# Nanobody substitutions against holo-[acyl-carrier-protein] synthase

The site on holo-[acyl-carrier-protein] synthase posed a problem of mixed chemistry. Its β-strands display isoleucine, leucine and methionine beside asparagine, serine and glutamate, so a binder had to cover nonpolar surface while accommodating polar neighbours. All structures and binding effects described here were inferred by computation, and none was observed experimentally.

Target sequence: MIIGIGNDIIEIERIEKAISKEGFKNKIYTQKELENIQKRGNRTETYAGIFSAKEAISKAIGTGVREFSLTDLEILNDDLGKPYVVVSEKLDKILRNKKENYQIEISISHSRKYATAMAIIL

Starting nanobody: EVQLVESGGGLVQPGGSLTLSCAASGFIFSIHIDAWYRQAPGKKRELVAAILNNGRAAYMDSVKGRFTISRDNAKNSVYLQMNSLRAEDTAVYYCARSDVFKAGQFSWGQGTLVTVSS

Modelled complex:
């Protein structure tokens, strides 16, 4: 059963250091996320917000679904700037086997020092 | 240390309505998730509804369209409006809060009993 709540907080400075390392971006972000981050000014807080959202969703999923990558989650924005979650076909199939009509809701915030995210799966 | 106190439970007939309230006091962080859980006798505690800081909410399937979770930040309070109540909604209802700084940990109220019976 994939019903839960998760949240995450991360220092933006830690993300700044991490994204400068070879291979980190490709392990965490999808190609479409990277393109969207570039279009929005390539700001570190955007990387941190998306990372925190994926961590919050992972915590909300819990230990019942272990074998997925952070690139199985895709955080995008609509034309009004609202974040939403796209789940890979592989992960969607796994989640539907546990709950046919699951719903994921997220929020993302940042300050100068921190990014935070919250997730609900029902 | 946040303290959560539920109120508003009681006996109601099928089809009736109740509003549950959850008052938060003590040390309160502005970044948190509020939720209502319920537990019927002999059943596991289940998540009924939750609300994010941005006002987005989610509901368990069986209560969608009947229950509404809301938050009043000025009063540090969370509400569950329950309409079209059914016998299967009978349970002890718990308010819960998840603090972003204590990820994965919940503060819980003591619960309020809702009984839906003729």

Numbering is sequential along each chain rather than by an antibody scheme. Each round was compared with the parent sequence, meaning the best design up to that point.

## Round 1: Ile33→Asp

Ile33, in the binder's CDR1, rested against target Ile5 and Met118. Aspartate was predicted to be strongly deleterious. The variant could not be placed reliably on the target, probably because burying a charge against nonpolar side chains is costly.

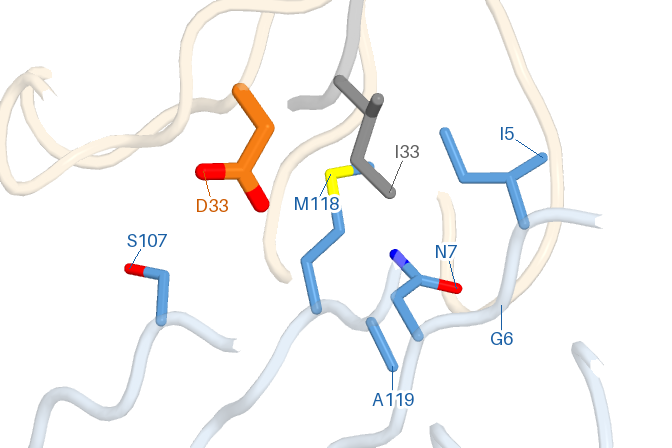
Ile33→Asp near target Ile5, Asn7 and Met118, with the old side chain gray, the new one orange and target residues blue. These views use one predicted model apiece and draw its polar contacts as dashes; the description keeps to bonds found in a majority of the models.

## Round 2: Leu52→Ile

Leu52 in CDR2 lay across target Glu105, Ile106, Ser107, Met118 and Ile120. Its isomer gave a predicted loss. Isoleucine kept these contacts except Glu105, suggesting that branching nearer the backbone fitted this surface less well.

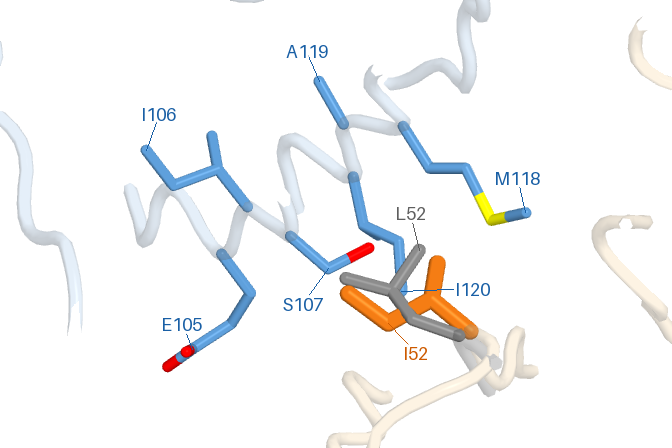
Leu52→Ile beside target Glu105, Met118 and Ile120.

## Round 3: Ile33→His

Histidine replaced the CDR1 isoleucine that touched target Ile5 and Met118, and was predicted to be deleterious. The ring reached the same residues, but its polar nitrogens probably suited them poorly.

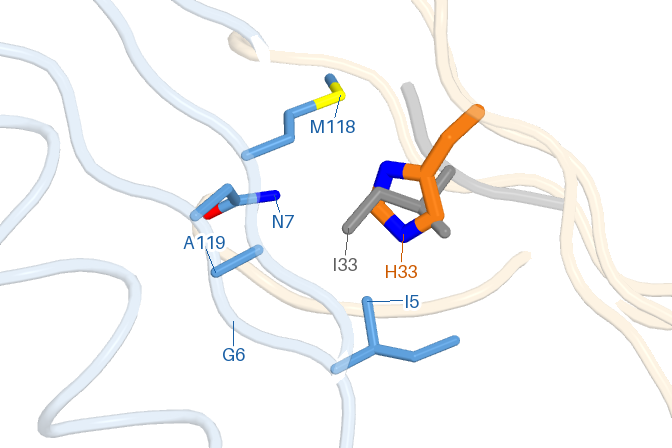
Ile33→His beside target Ile5, Asn7 and Met118.

## Round 4: Ile33→Phe

The same binder position, over target Ile5 and Met118, next received phenylalanine. The result was a predicted loss. The ring kept both contacts and added target Asn7, so shape appeared to matter as well as hydrophobicity.

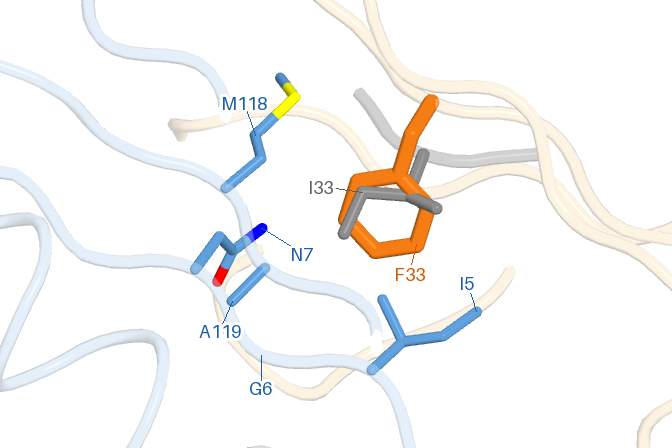
Ile33→Phe with target Ile5, Asn7 and Met118.

## Round 5: Ala58→Leu

Ala58 in CDR2 sat against target Ile120 and Leu122. Leucine was predicted to be deleterious. It additionally reached target Gln103, Ile104 and Glu105, but its bulk may have hindered the seating of the surrounding binder surface.

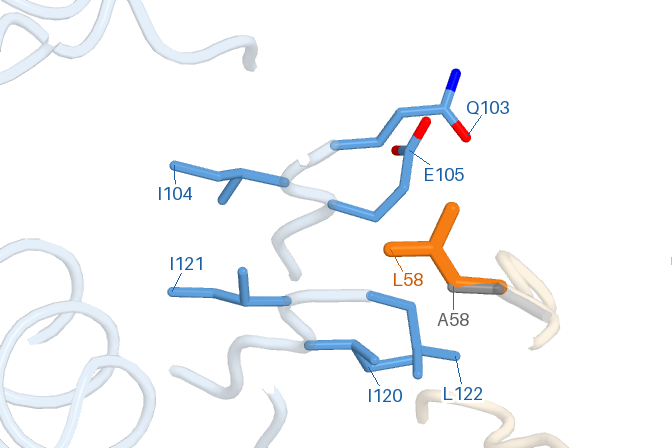
Ala58→Leu near target Gln103, Glu105, Ile120 and Leu122.

## Round 6: Arg56→Glu

Arg56 in CDR2 hydrogen-bonded to the backbone of target Pro83. Reversing its charge brought a large predicted loss, and no dependable bound arrangement emerged. Repulsion from nearby target Glu105 was a plausible cause.

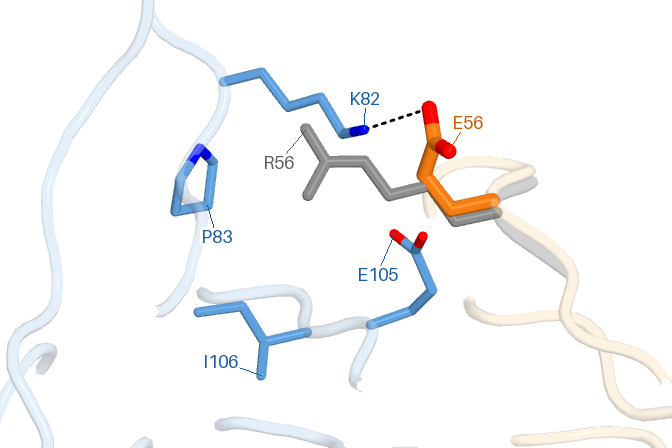
Arg56→Glu near target Lys82, Pro83 and Glu105.

## Round 7: Ser98→Ala

Ser98 in CDR3 formed a hydrogen bond with target Asn7. Alanine was predicted to be neutral and was not retained. It only grazed target Asn7 and Met118, implying that the hydroxyl contributed little in this parent sequence.

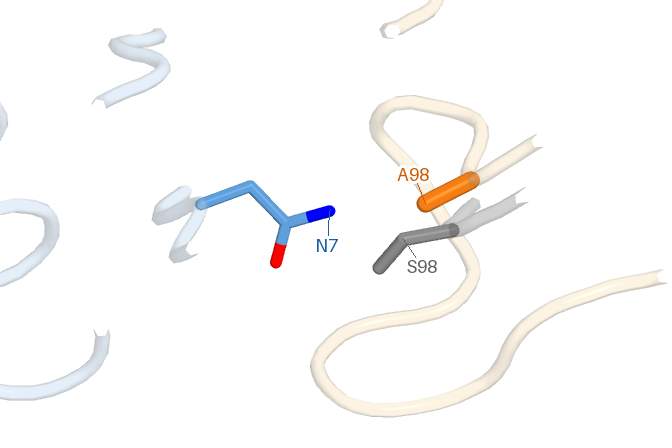
Ser98→Ala beside target Asn7.

## Round 8: Ala58→Gly

This substitution removed the CDR2 methyl group that met target Ile120 and Leu122. It was predicted to be beneficial, and the variant became the parent sequence.

Glycine only brushed target Ile2, Ile120 and Leu122, and the binder shifted. Binder Ile31 gained contacts with target Ser107, Ile108 and Thr116, while binder Leu47 left target Ile3 and Leu122, and binder Ala50 left target Ile120. Removing the side chain may have let the nanobody settle into a better overall position.

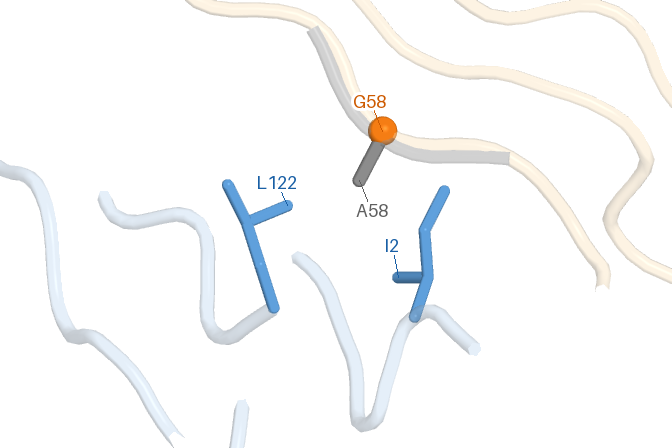
Ala58→Gly near target Ile2 and Leu122, with the old binder superimposed on the new pose.

## Round 9: Gln105→Tyr

The binder's Gln105, in CDR3, made a backbone hydrogen bond to target Asn7. Tyrosine produced a predicted loss. It had no persistent target contact, and the backbone of binder Asp99 now bonded to that asparagine, perhaps reflecting a less favorable loop arrangement.

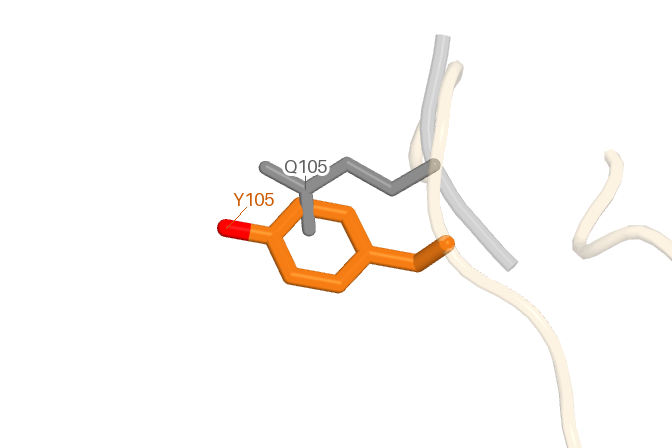
Gln105→Tyr, with no target residue near enough to be drawn.

## Round 10: Arg56→Val

In the shifted complex, binder Arg56 hydrogen-bonded to target Gln103 and lay against Glu105 and Leu122. Valine was predicted to be neutral, so arginine stayed. Valine preserved the packing without the hydrogen bond. A positive charge thus seemed dispensable, and glutamate's earlier loss more likely reflected its negative charge, although the parent sequences differed.

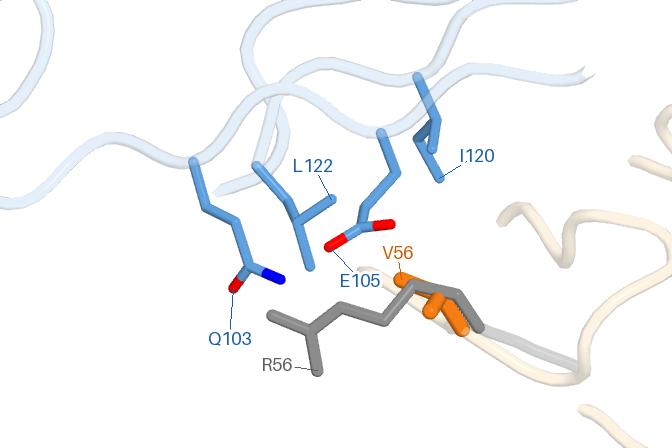
Arg56→Val among target Gln103, Glu105, Ile120 and Leu122.

## Round 11: Asp34→Met

Asp34 in CDR1 had no lasting contact with the target. Methionine gave a large predicted gain and was carried forward alongside Gly58.

Met34 made no lasting contact either, but its neighbours changed theirs. Binder Ile31 and Ile33 gained backbone hydrogen bonds to target Asn7, and Ile33 also met target Gly6, while Ile31 left target Ser107, Ile108 and Ser109. The effect was presumably indirect: this position usually faces a nanobody's core, where methionine could support CDR1 better than a buried carboxylate.

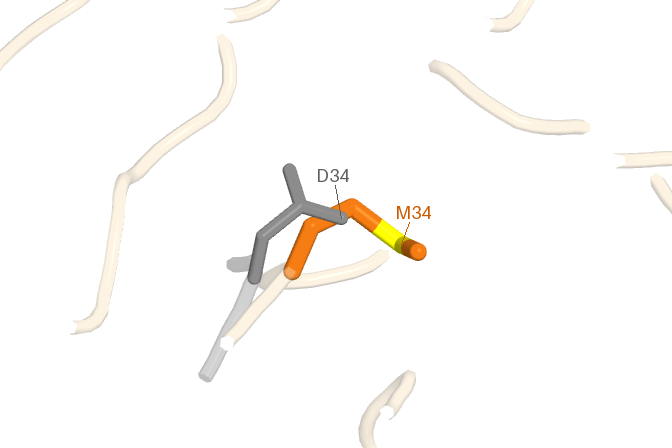
Asp34→Met, with no target residue within drawing distance.

## Round 12: Ile33→His

Binder Ile33 now touched target Ile5, Gly6, Asn7 and Met118, with its backbone bonded to Asn7. In this parent sequence, histidine was predicted to be strongly deleterious. No reliable complex was obtained, possibly because the more closely engaged loop had less room for a polar ring.

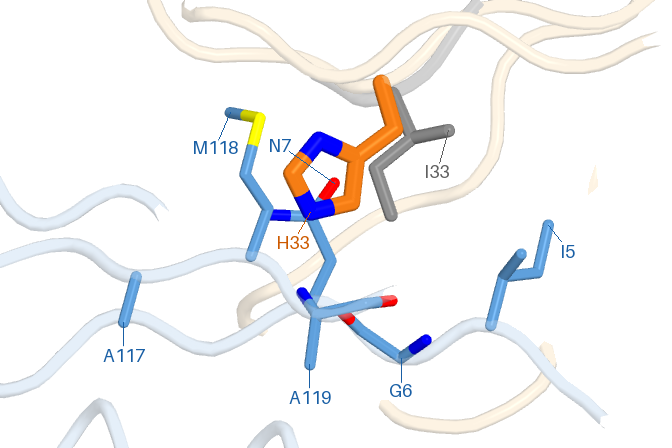
Ile33→His near target Ile5, Gly6, Asn7 and Met118, with the variant superimposed on the earlier design's pose.

## Round 13: Asn53→Phe

Asn53 in CDR2 hydrogen-bonded to target Ser107 and leaned on Met118. A large predicted loss followed its replacement by phenylalanine. The ring kept the methionine contact but could not supply the bond, and a new bond from binder Asn54 to the backbone of target Ile106 apparently did not compensate.

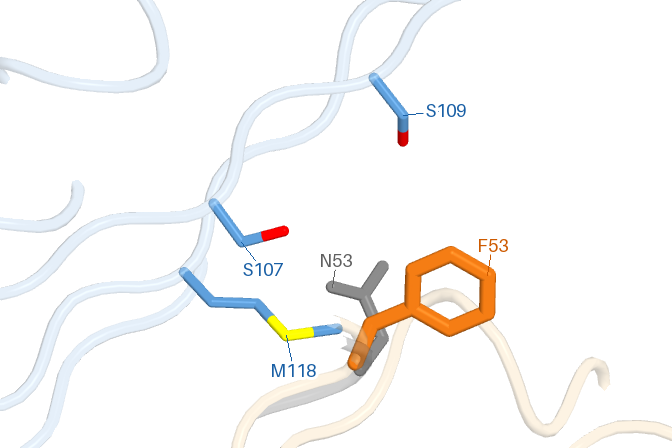
Asn53→Phe beside target Ser107, Ser109 and Met118.

## Round 14: Asn53→Leu

Leucine, closer in size, replaced the same binder asparagine at target Ser107 and Met118. It was predicted to be deleterious, though less so than phenylalanine. Again only the methionine contact remained at this position. Together, the two variants suggested that the hydrogen bond mattered and that aromatic bulk added a further cost.

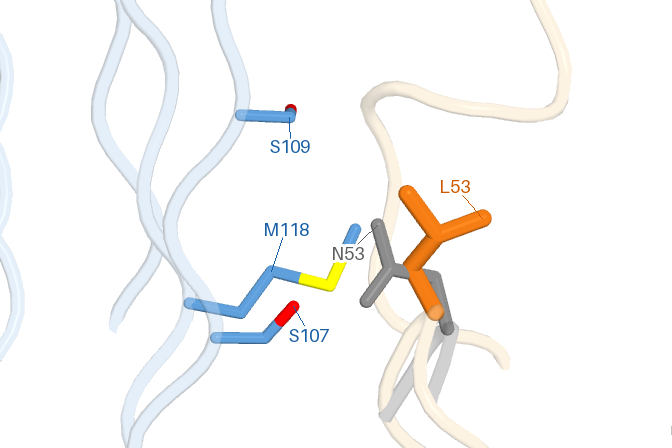
Asn53→Leu with target Ser107, Ser109 and Met118.

## Round 15: Gly58→Phe

Binder Gly58 made only glancing contact with target Ile2, Ile120 and Leu122. Phenylalanine brought a large predicted loss. It pressed against these residues and target Glu105, but binder Leu52 lost target Glu105 and Ile106, and binder Ile33 lost target Gly6. The ring probably acted as a wedge.

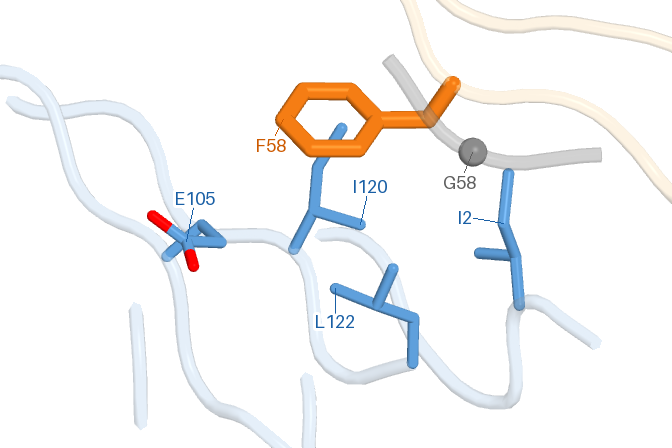
Gly58→Phe among target Ile2, Glu105, Ile120 and Leu122.

## Round 16: Phe106→Asn

The binder's Phe106, in CDR3, rested on target Ile5. Asparagine was predicted to be neutral and was not adopted. It made no consistent target contact, suggesting that the aromatic packing had added little.

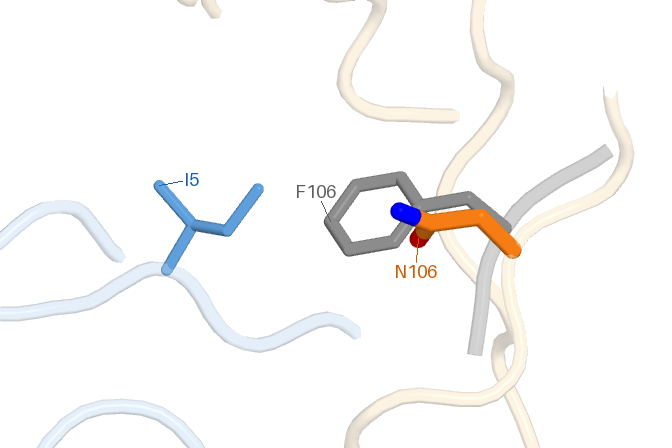
Phe106→Asn beside target Ile5.

## Ala58→Gly with Asp34→Met

The best design of the series combined these two substitutions. It showed a large predicted gain over the start, and its interface was modelled with confidence.

Final nanobody: EVQLVESGGGLVQPGGSLTLSCAASGFIFSIHIMAWYRQAPGKKRELVAAILNNGRAGYMDSVKGRFTISRDNAKNSVYLQMNSLRAEDTAVYYCARSDVFKAGQFSWGQGTLVTVSS

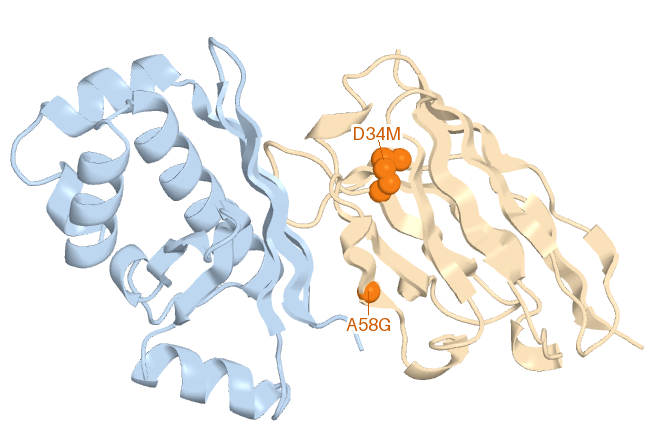
The whole final complex, with the target pale blue, the binder pale orange and the substitutions Asp34→Met and Ala58→Gly marked by orange spheres.

## What the predictions favored

In CDR1, the predictions favored aliphatic isoleucine at position 33, over target Ile5 and Met118, and backbone hydrogen bonds to target Asn7. Methionine at binder position 34 appeared to support this arrangement indirectly. In CDR2, they favored leucine at 52 across target Glu105, Met118 and Ile120, a compact hydrogen-bonding asparagine at 53 for target Ser107, and glycine at 58, where larger side chains added contacts yet fared worse.

Binder positions 56, 98 and 106 tolerated valine, alanine and asparagine, respectively. The binder substitutions to avoid, by these predictions, were charged or ring-bearing residues at 33, acidic residues at 34 or 56, isoleucine at 52, nonpolar replacements at 53, tyrosine at 105 and bulk at 58.